Side-chain replacements in a minibinder against a SiaC family protein

A lysine stands out in the target site, a positive charge between small polar residues and a hydrophobic patch, with an acidic stretch beyond. It belongs to a SiaC family regulatory phosphoprotein domain-containing protein from Bacteroidota.

The target sequence, possibly a single domain, is: MENLYIKGTFKTPTLSFNFEKGELDISGRSLPEHSIEFYKEAMQWLDKYIENPKPETVVNVQLEYFNTSSSKVILDIFKKIELLHSKGNKVTVNWYYEEDDTDMQEQGETFAEIIKVPIKHIAVKEFDFVFV

The starting 64-residue minibinder is: QPELSPEELRENYLRQVRELREVFKREEEEFEGEEDEETREAYQRDQNILLYMPARRYIRLLNQ

This is the structural model for those sequences.
């Protein structure tokens, strides 16, 4: 299964899904004009990954911000990860937030209250994203 | 964000809810068949989860 890599922009995140490592990284800013269309390839990749996952899957979410429509896609991603967890696969979600970003911290807490997946909340001083 | 009046906070909250409902409407327009009860219930739960986010933020900002 091929890896997925989509280089981020000022308005769209970097998506780096590594099949061999079972490591799924979402980083940057998620402000796509059409969130379902932007994430379509990632959702298709995840549907395929779920059919033959690695024994351990780690999801890293490092978002400075995400718009309202992106919150739906993030939930859908976490639902797919929850499916892996319910089947007995080892799953960890790392929710990163800047230490002074109350909104991003609260959004991670909201997901953790509802989703039946271990979520680690990791404060960082600031994100250091490189955009091209 | 600048300090917002209680009325401005309410308006921001209502705008976020409206944006979410538009997302839900677009997703529903892409359904072509009748979904079973379990799928419909899961969809309803997802909508409630997503609506909880702007509500929780609104209550927090009012209490600052």
């Amino acid at each position: 299964m091929e890896n997925l890599y989509i280089k981020g922009t000022f308005k769209t995140p970097t998506l780096s899904f590594n099949f061999e490592k079972g490591e799924l990284d979402i980083s940057g800013r998620s402000l796509p004009e059409h969130s379902i269309e932007f994430y379509k390839e990632a959702m298709q990749w995840l549907d395929k990954y779920i059919e033959n996952p690695k024994p351990e899957t780690v999801v890293n979410v490092q978002l400075e911000y995400f718009n309202t429509s992106s919150s739906k896609v993030i939930l859908d991603i976490f639902k797919k990860i929850e499916l892996l967890h319910s089947k007995g696969n080892k799953v960890t979600v790392n929710w990163y937030y800047e230490e002074d970003d109350t909104d991003m911290q609260e959004q991670g807490e909201t997901f953790a209250e509802i989703i039946k997946v271990p979520i680690k909340h990791i404060a960082v001083k600031e994100f250091d994203f490189v955009f091209v | 964000q600048p300090e917002l009046s209680p009325e401005e906070l309410r308006e921001n909250y209502l705008r976020q809810v409206r944006e979410l409902r538009e997302v839900f409407k677009r997703e529903e327009e892409e359904f072509e068949g009748e979904e079973d009860e379990e799928t419909r219930e899961a969809y309803q739960r997802d909508q409630n989860i997503l609506l909880y986010m702007p509500a929780r933020r609104y209550i927090r900002l009012l209490n600052q």

All structures are predicted, and changes in binding are computed from them rather than measured.

The lysine, target Lys72, meets Val23 and Glu27 of the binder's first helix. The second helix sets Ile49, Leu50 and Met53 against the patch formed by target Leu75, Phe111 and Ile114, and extends Arg56, Arg57 and Arg60 toward the acidic stretch. Each variant is made from and compared with the reference, the best design so far.

For the R56I+R57H variant, the predicted strength of binding shrinks. In the reference, binder Arg56 forms salt bridges with target Glu106, Glu109 and Glu113, and Arg57 with Asp103. The variant cannot be placed reliably, but neither isoleucine nor a mostly neutral histidine is likely to sustain those pairings.

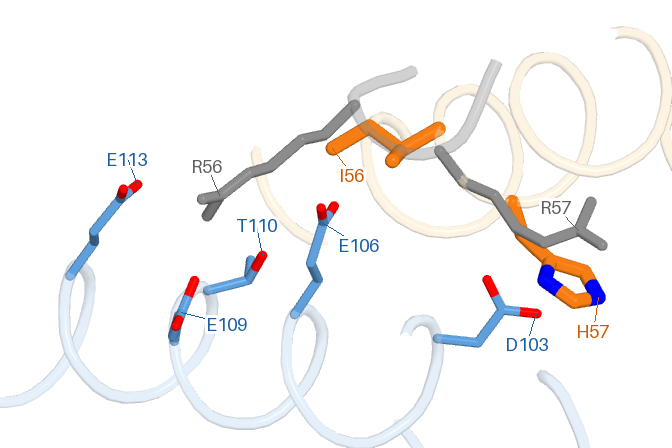
R56I+R57H near target Asp103, Glu106, Glu109 and Glu113, with old side chains gray, new ones orange and target residues blue. Dashes in these pictures mark polar contacts in a single prediction; some don't hold up in repeat predictions, and the text doesn't count them.

The binder bearing D46V+R60Y is predicted to underperform the reference. On the second helix, Asp46 pairs with target Lys79, and Arg60 with target Asp103 and Glu106. Both charges disappear, and without a dependable model of the complex, neither loss can be singled out.

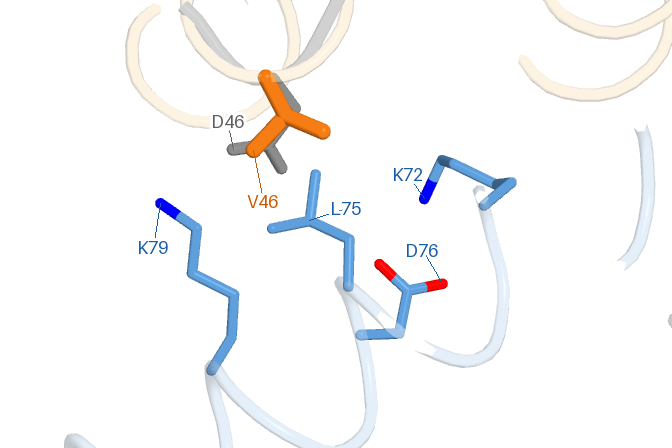
D46V overlaid on the reference pose, near target Leu75, Asp76 and Lys79.

In the Q16H+E27Y+D46S variant, the modelled interaction with the target is greatly weakened. Binder Gln16 only grazes target Thr68, whereas Glu27 and Asp46 pair with target Lys72 and Lys79. The new contacts are uncertain, but leaving both lysines without their partners is a plausible cost.

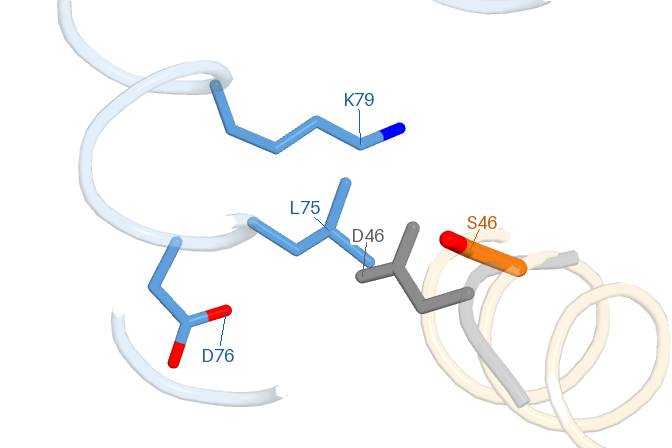
D46S overlaid on the reference pose, near target Leu75, Asp76 and Lys79.

With E19K+R56K, computed binding deteriorates versus the reference. Glu19, on the first helix, hydrogen-bonds to target Thr68, and binder Arg56 to target Thr110. Lysine keeps the charge at position 56 but lacks arginine's broad hydrogen-bonding group. That or the charge reversal at 19 may matter, though the variant's placement is unresolved.

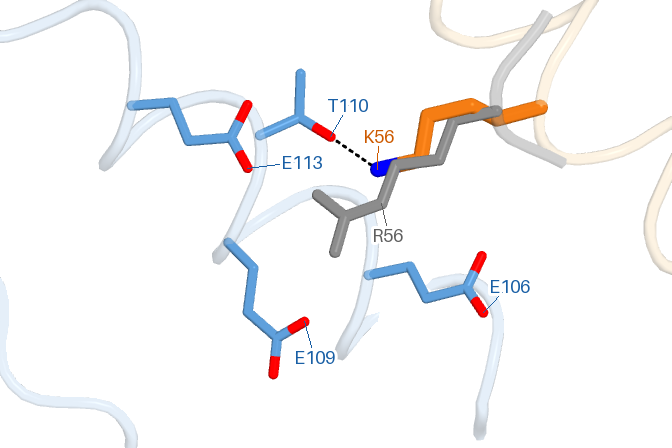
R56K beside target Glu106, Glu109, Thr110 and Glu113.

The I49V+L50Y form of the binder is expected to grip the target far less tightly. Binder Ile49 rests against target Leu75 and Ile114, while Leu50 fits among target Ser71, Lys72 and Leu75. No trustworthy complex emerges; valine may leave a gap, and tyrosine may crowd a space suited to leucine.

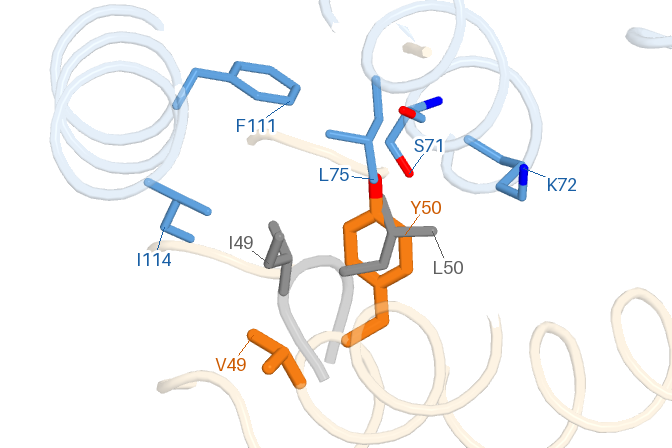
I49V+L50Y overlaid on the reference pose, near target Ser71, Lys72, Leu75 and Ile114.

For the D46Q+L50D variant, predicted binding strength falls sharply. Glutamine removes the charge facing target Lys79, and aspartate puts a carboxylate where binder Leu50 makes nonpolar contact. Burying that charge would be costly, although the bound arrangement is too uncertain to confirm this.

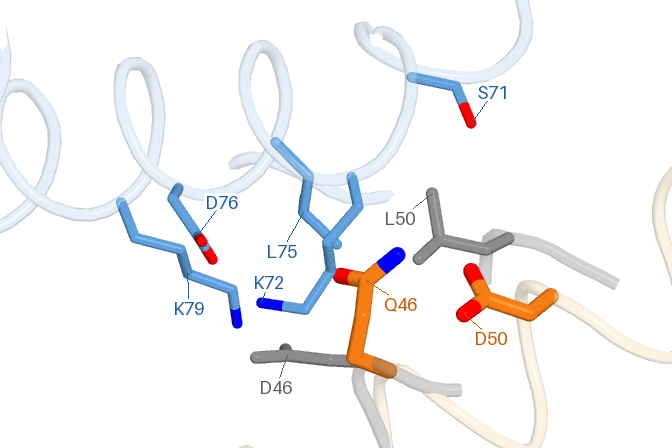
D46Q+L50D overlaid on the reference pose, near target Lys72, Leu75 and Lys79.

The binder bearing E27R+I49W+L50F falls far short of the reference in the calculation. It reverses the charge facing target Lys72 and swaps the aliphatic side chains around target Leu75 for aromatic ones. The rings may be too bulky, but no reliable structure shows where they go.

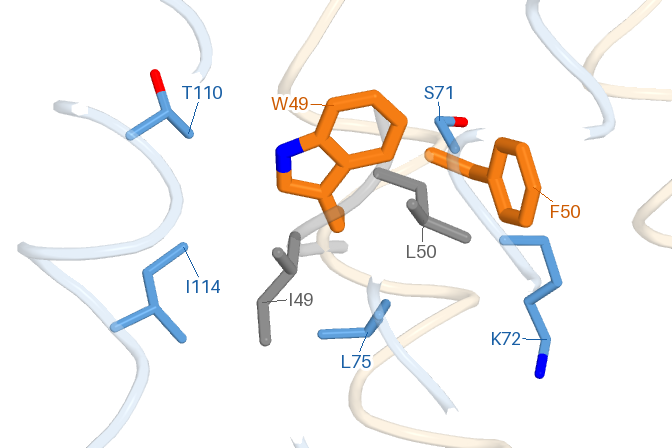
I49W+L50F overlaid on the reference pose, near target Lys72, Leu75 and Ile114.

In the E27R+Y43R+L61R variant, the predicted interaction is strengthened, and this becomes the reference. Binder Arg27 trades the salt bridge to target Lys72 for one to Asp76, and lies against target Ile36 and the like-charged Lys72. On the second helix, Arg61 reaches target Asp103 where leucine made no lasting contact, while position 43 stays off the interface. Binder Phe24 gains contact with Lys72, Asp46 shifts from target Leu75 to Ile114, and Glu19 leaves target Thr68. The new charge pairs may contribute, but their effects are not separated.

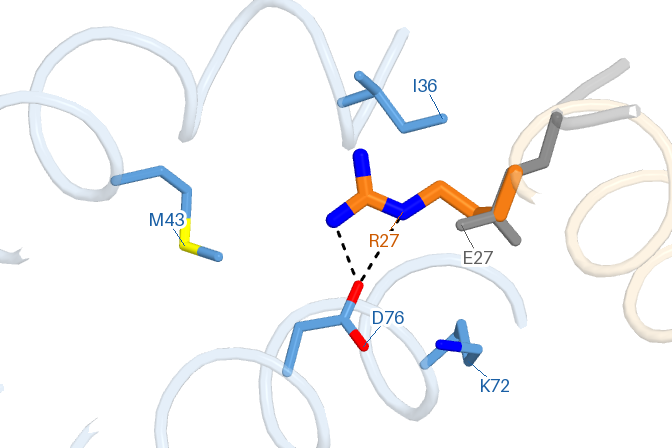
E27R among target Ile36, Met43, Lys72 and Asp76.

With R27E+R60E, computed binding improves over the reference, and both replacements are carried forward. Restored Glu27 pairs with target Lys72 again, though close to Asp76. Binder Glu60 gives up arginine's salt bridges and sits near the like charges of target Asp103 and Glu106, so its own contacts do not explain the gain. Elsewhere, binder Gln16 and Arg57 gain hydrogen bonds to target Thr68 and Tyr65, while Arg56 and Arg61 lose their bridges to target Glu113 and Asp103. A small resettling of the interface may outweigh the lost pairs.

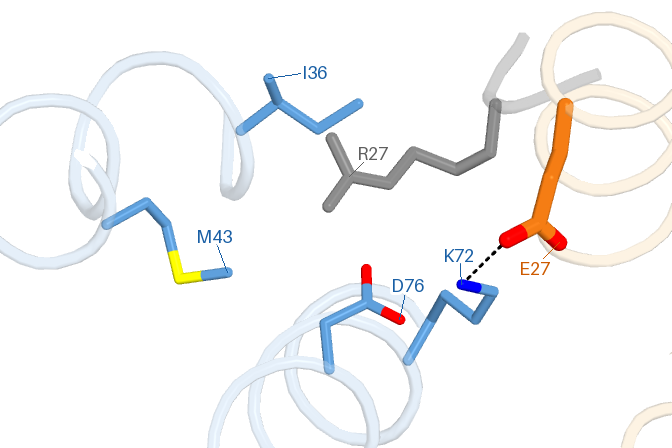
R27E among target Ile36, Met43, Lys72 and Asp76.

The Q16K+F24Y+R56N form is predicted to hold the target much less tightly. In the reference, binder Gln16 and Arg56 hydrogen-bond to target Thr68 and Thr110, and Phe24 leans on target Lys72. The variant's position is unclear, but asparagine may be too short to reach Thr110.

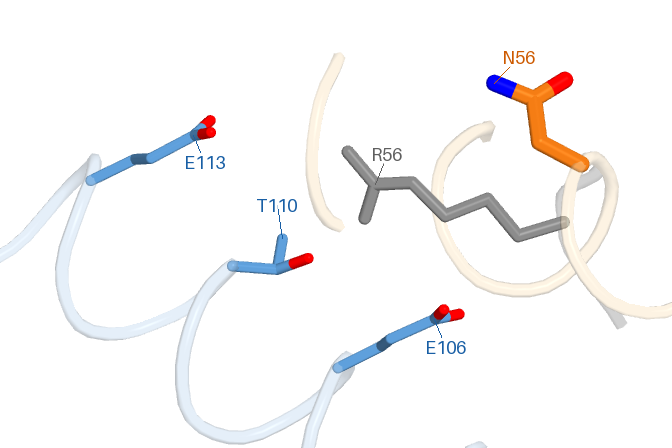
R56N overlaid on the reference pose, near target Glu106, Thr110 and Glu113.

For the D46G+R56V variant, the modelled strength of binding drops steeply. The new side chains can neither pair with target Lys79 nor hydrogen-bond to Thr110, and no convincing complex results. Glycine and valine are also relatively poor helix formers and may loosen the second helix.

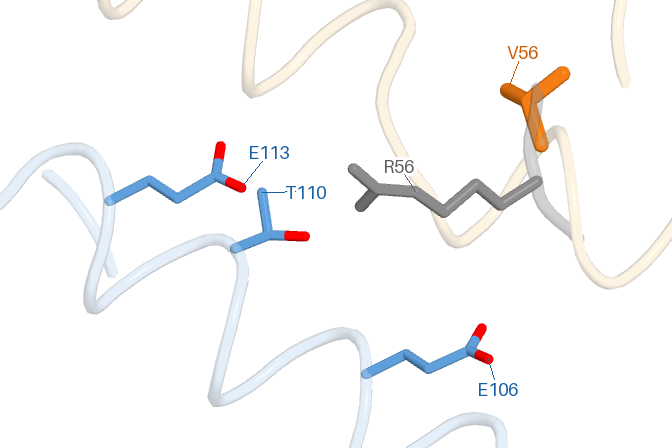
R56V overlaid on the reference pose, near target Glu106, Thr110 and Glu113.

The binder bearing E3P+F31E is expected to underperform the reference by a wide margin. Neither Glu3, in a binder loop, nor Phe31, on the first helix, touches the target consistently, so contacts do not explain the result. The variant has no well-defined placement, perhaps because Phe31 supports the binder's own fold.

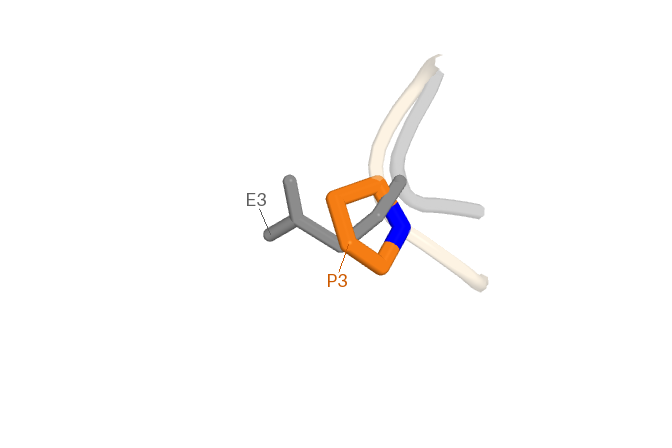
E3P overlaid on the reference pose, with no target residue close enough to draw.

In the D46K+P54L variant, the computed interaction is much weaker. Lysine replaces the acidic partner of target Lys79 and may repel it. Binder Pro54 only brushes target Thr68, but replacing it could reshape the second helix. Both ideas remain tentative without a settled structure.

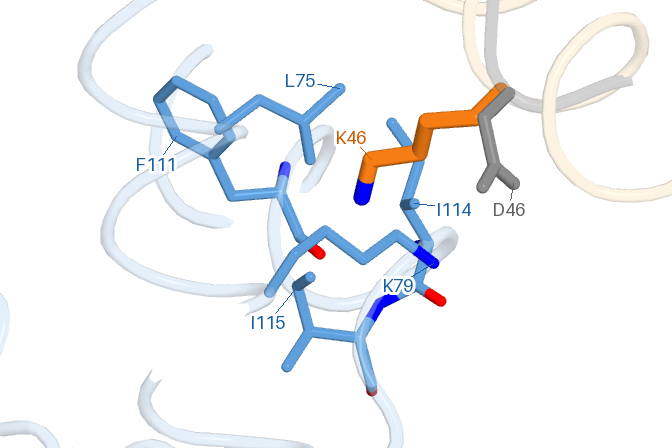
D46K overlaid on the reference pose, near target Leu75, Lys79 and Ile114.

With Q16Y+R26F+L50H, predicted binding deteriorates severely. The variant replaces the glutamine bonded to target Thr68, a first-helix arginine with no regular target contact, and the leucine beside target Lys72 and Leu75. Its contacts cannot be assigned, but a poor fit for histidine would agree with the other Leu50 variants.

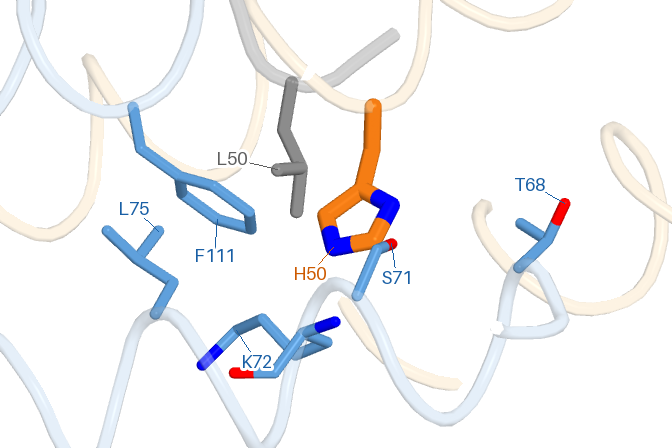
L50H overlaid on the reference pose, near target Ser71, Lys72 and Leu75.

The L20I+D46F form is modelled as gripping far less tightly. Leu20, on the first helix, touches target Thr68, and binder Asp46 meets target Lys79 and Ile114. Phenylalanine forfeits the salt bridge and isoleucine's branching may disturb the fit, although the resulting geometry is in doubt.

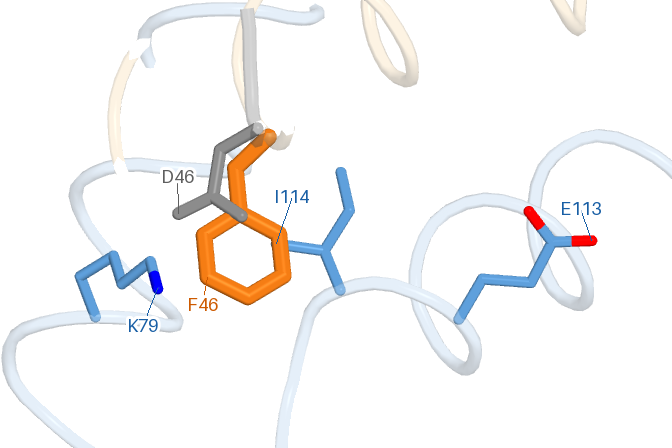
D46F overlaid on the reference pose, near target Lys79, Glu113 and Ile114.

For the E27G+R57Y variant, predicted binding strength shrinks greatly. Binder Gly27 loses the bridge to target Lys72. Binder Arg57 hydrogen-bonds to target Tyr65 and the Phe66 backbone and pairs with Asp103, whereas tyrosine merely skims Asp103. Binder Met53 also parts from Phe66. Regained contacts of binder Val23 with target Ser69 and Arg61 with Asp103 apparently cannot compensate.

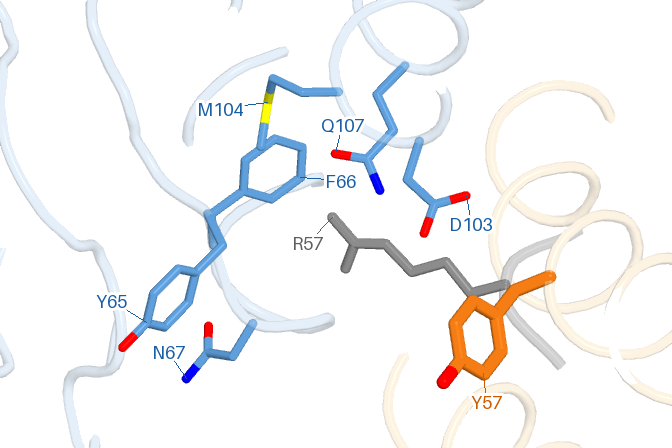
R57Y beside target Tyr65, Phe66 and Asp103.

The binder bearing Q16A+V23I is predicted to outperform the reference, and both replacements are kept. Binder Ala16 still touches target Thr68, without the hydrogen bond. Ile23 reaches target Ser69 as well as Lys72, suggesting that its extra carbon fills spare room. Binder Glu19 returns to Thr68, Met53 gains a backbone hydrogen bond to target Gln107, and Arg56 recovers its bridge to target Glu113. Binder Glu60 also moves clear of target Asp103. Either replacement could drive these adjustments.

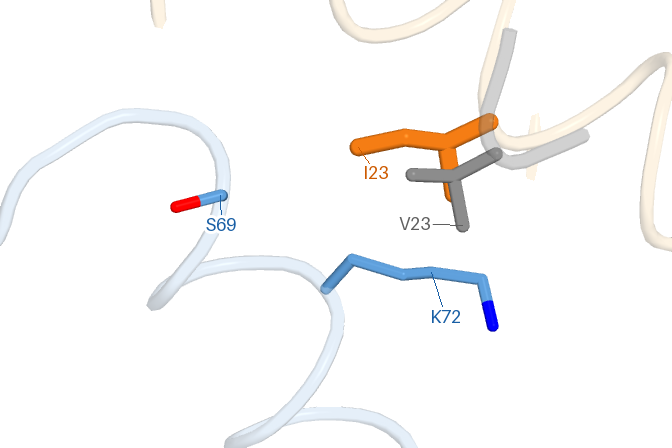
V23I beside target Ser69 and Lys72.

This last variant is the best overall. It differs from the start by Q16A+V23I+Y43R+R60E+L61R, is predicted to bind far better, and has a confidently modelled interface.

Its sequence is: QPELSPEELRENYLRAVRELREIFKREEEEFEGEEDEETREARQRDQNILLYMPARRYIERLNQ

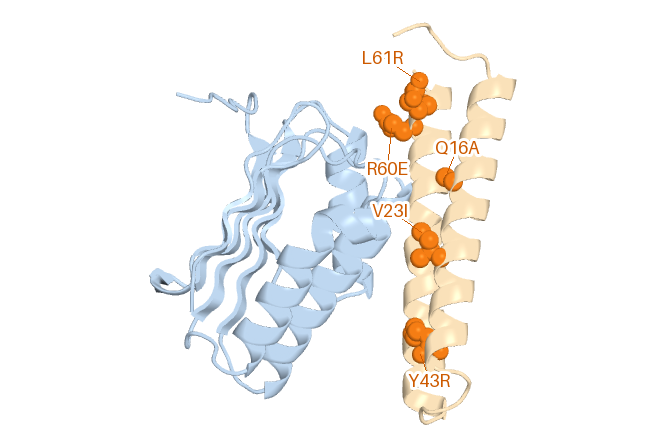
The final complex, with the target pale blue, the binder pale orange and side chains that differ from the start as orange spheres.

Against this target, the predictions favor nonpolar side chains at binder positions 16, 20, 23 and 24, covering target Thr68, Ser69 and Lys72. On the second helix they favor Ile49, Leu50 and Met53 over the patch around target Leu75, Phe111 and Ile114. Polar contacts frame this core: acids at binder positions 27 and 46 meet target Lys72 and Lys79, Arg56 reaches target Thr110 and Glu113, and Arg57 links the target's Tyr65–Phe66 loop to Asp103. Charge matching is not a complete guide, since Arg27 and Glu60 each appear in a variant with better predicted binding.

The predictions disfavor variants that put aromatic or charged residues at binder position 50, remove Asp46, Arg56 or Arg57, or may disturb the binder's fold. Because every variant combines replacements, these preferences are best supported at positions 46, 50 and 56, where the same pattern recurs with different accompanying changes.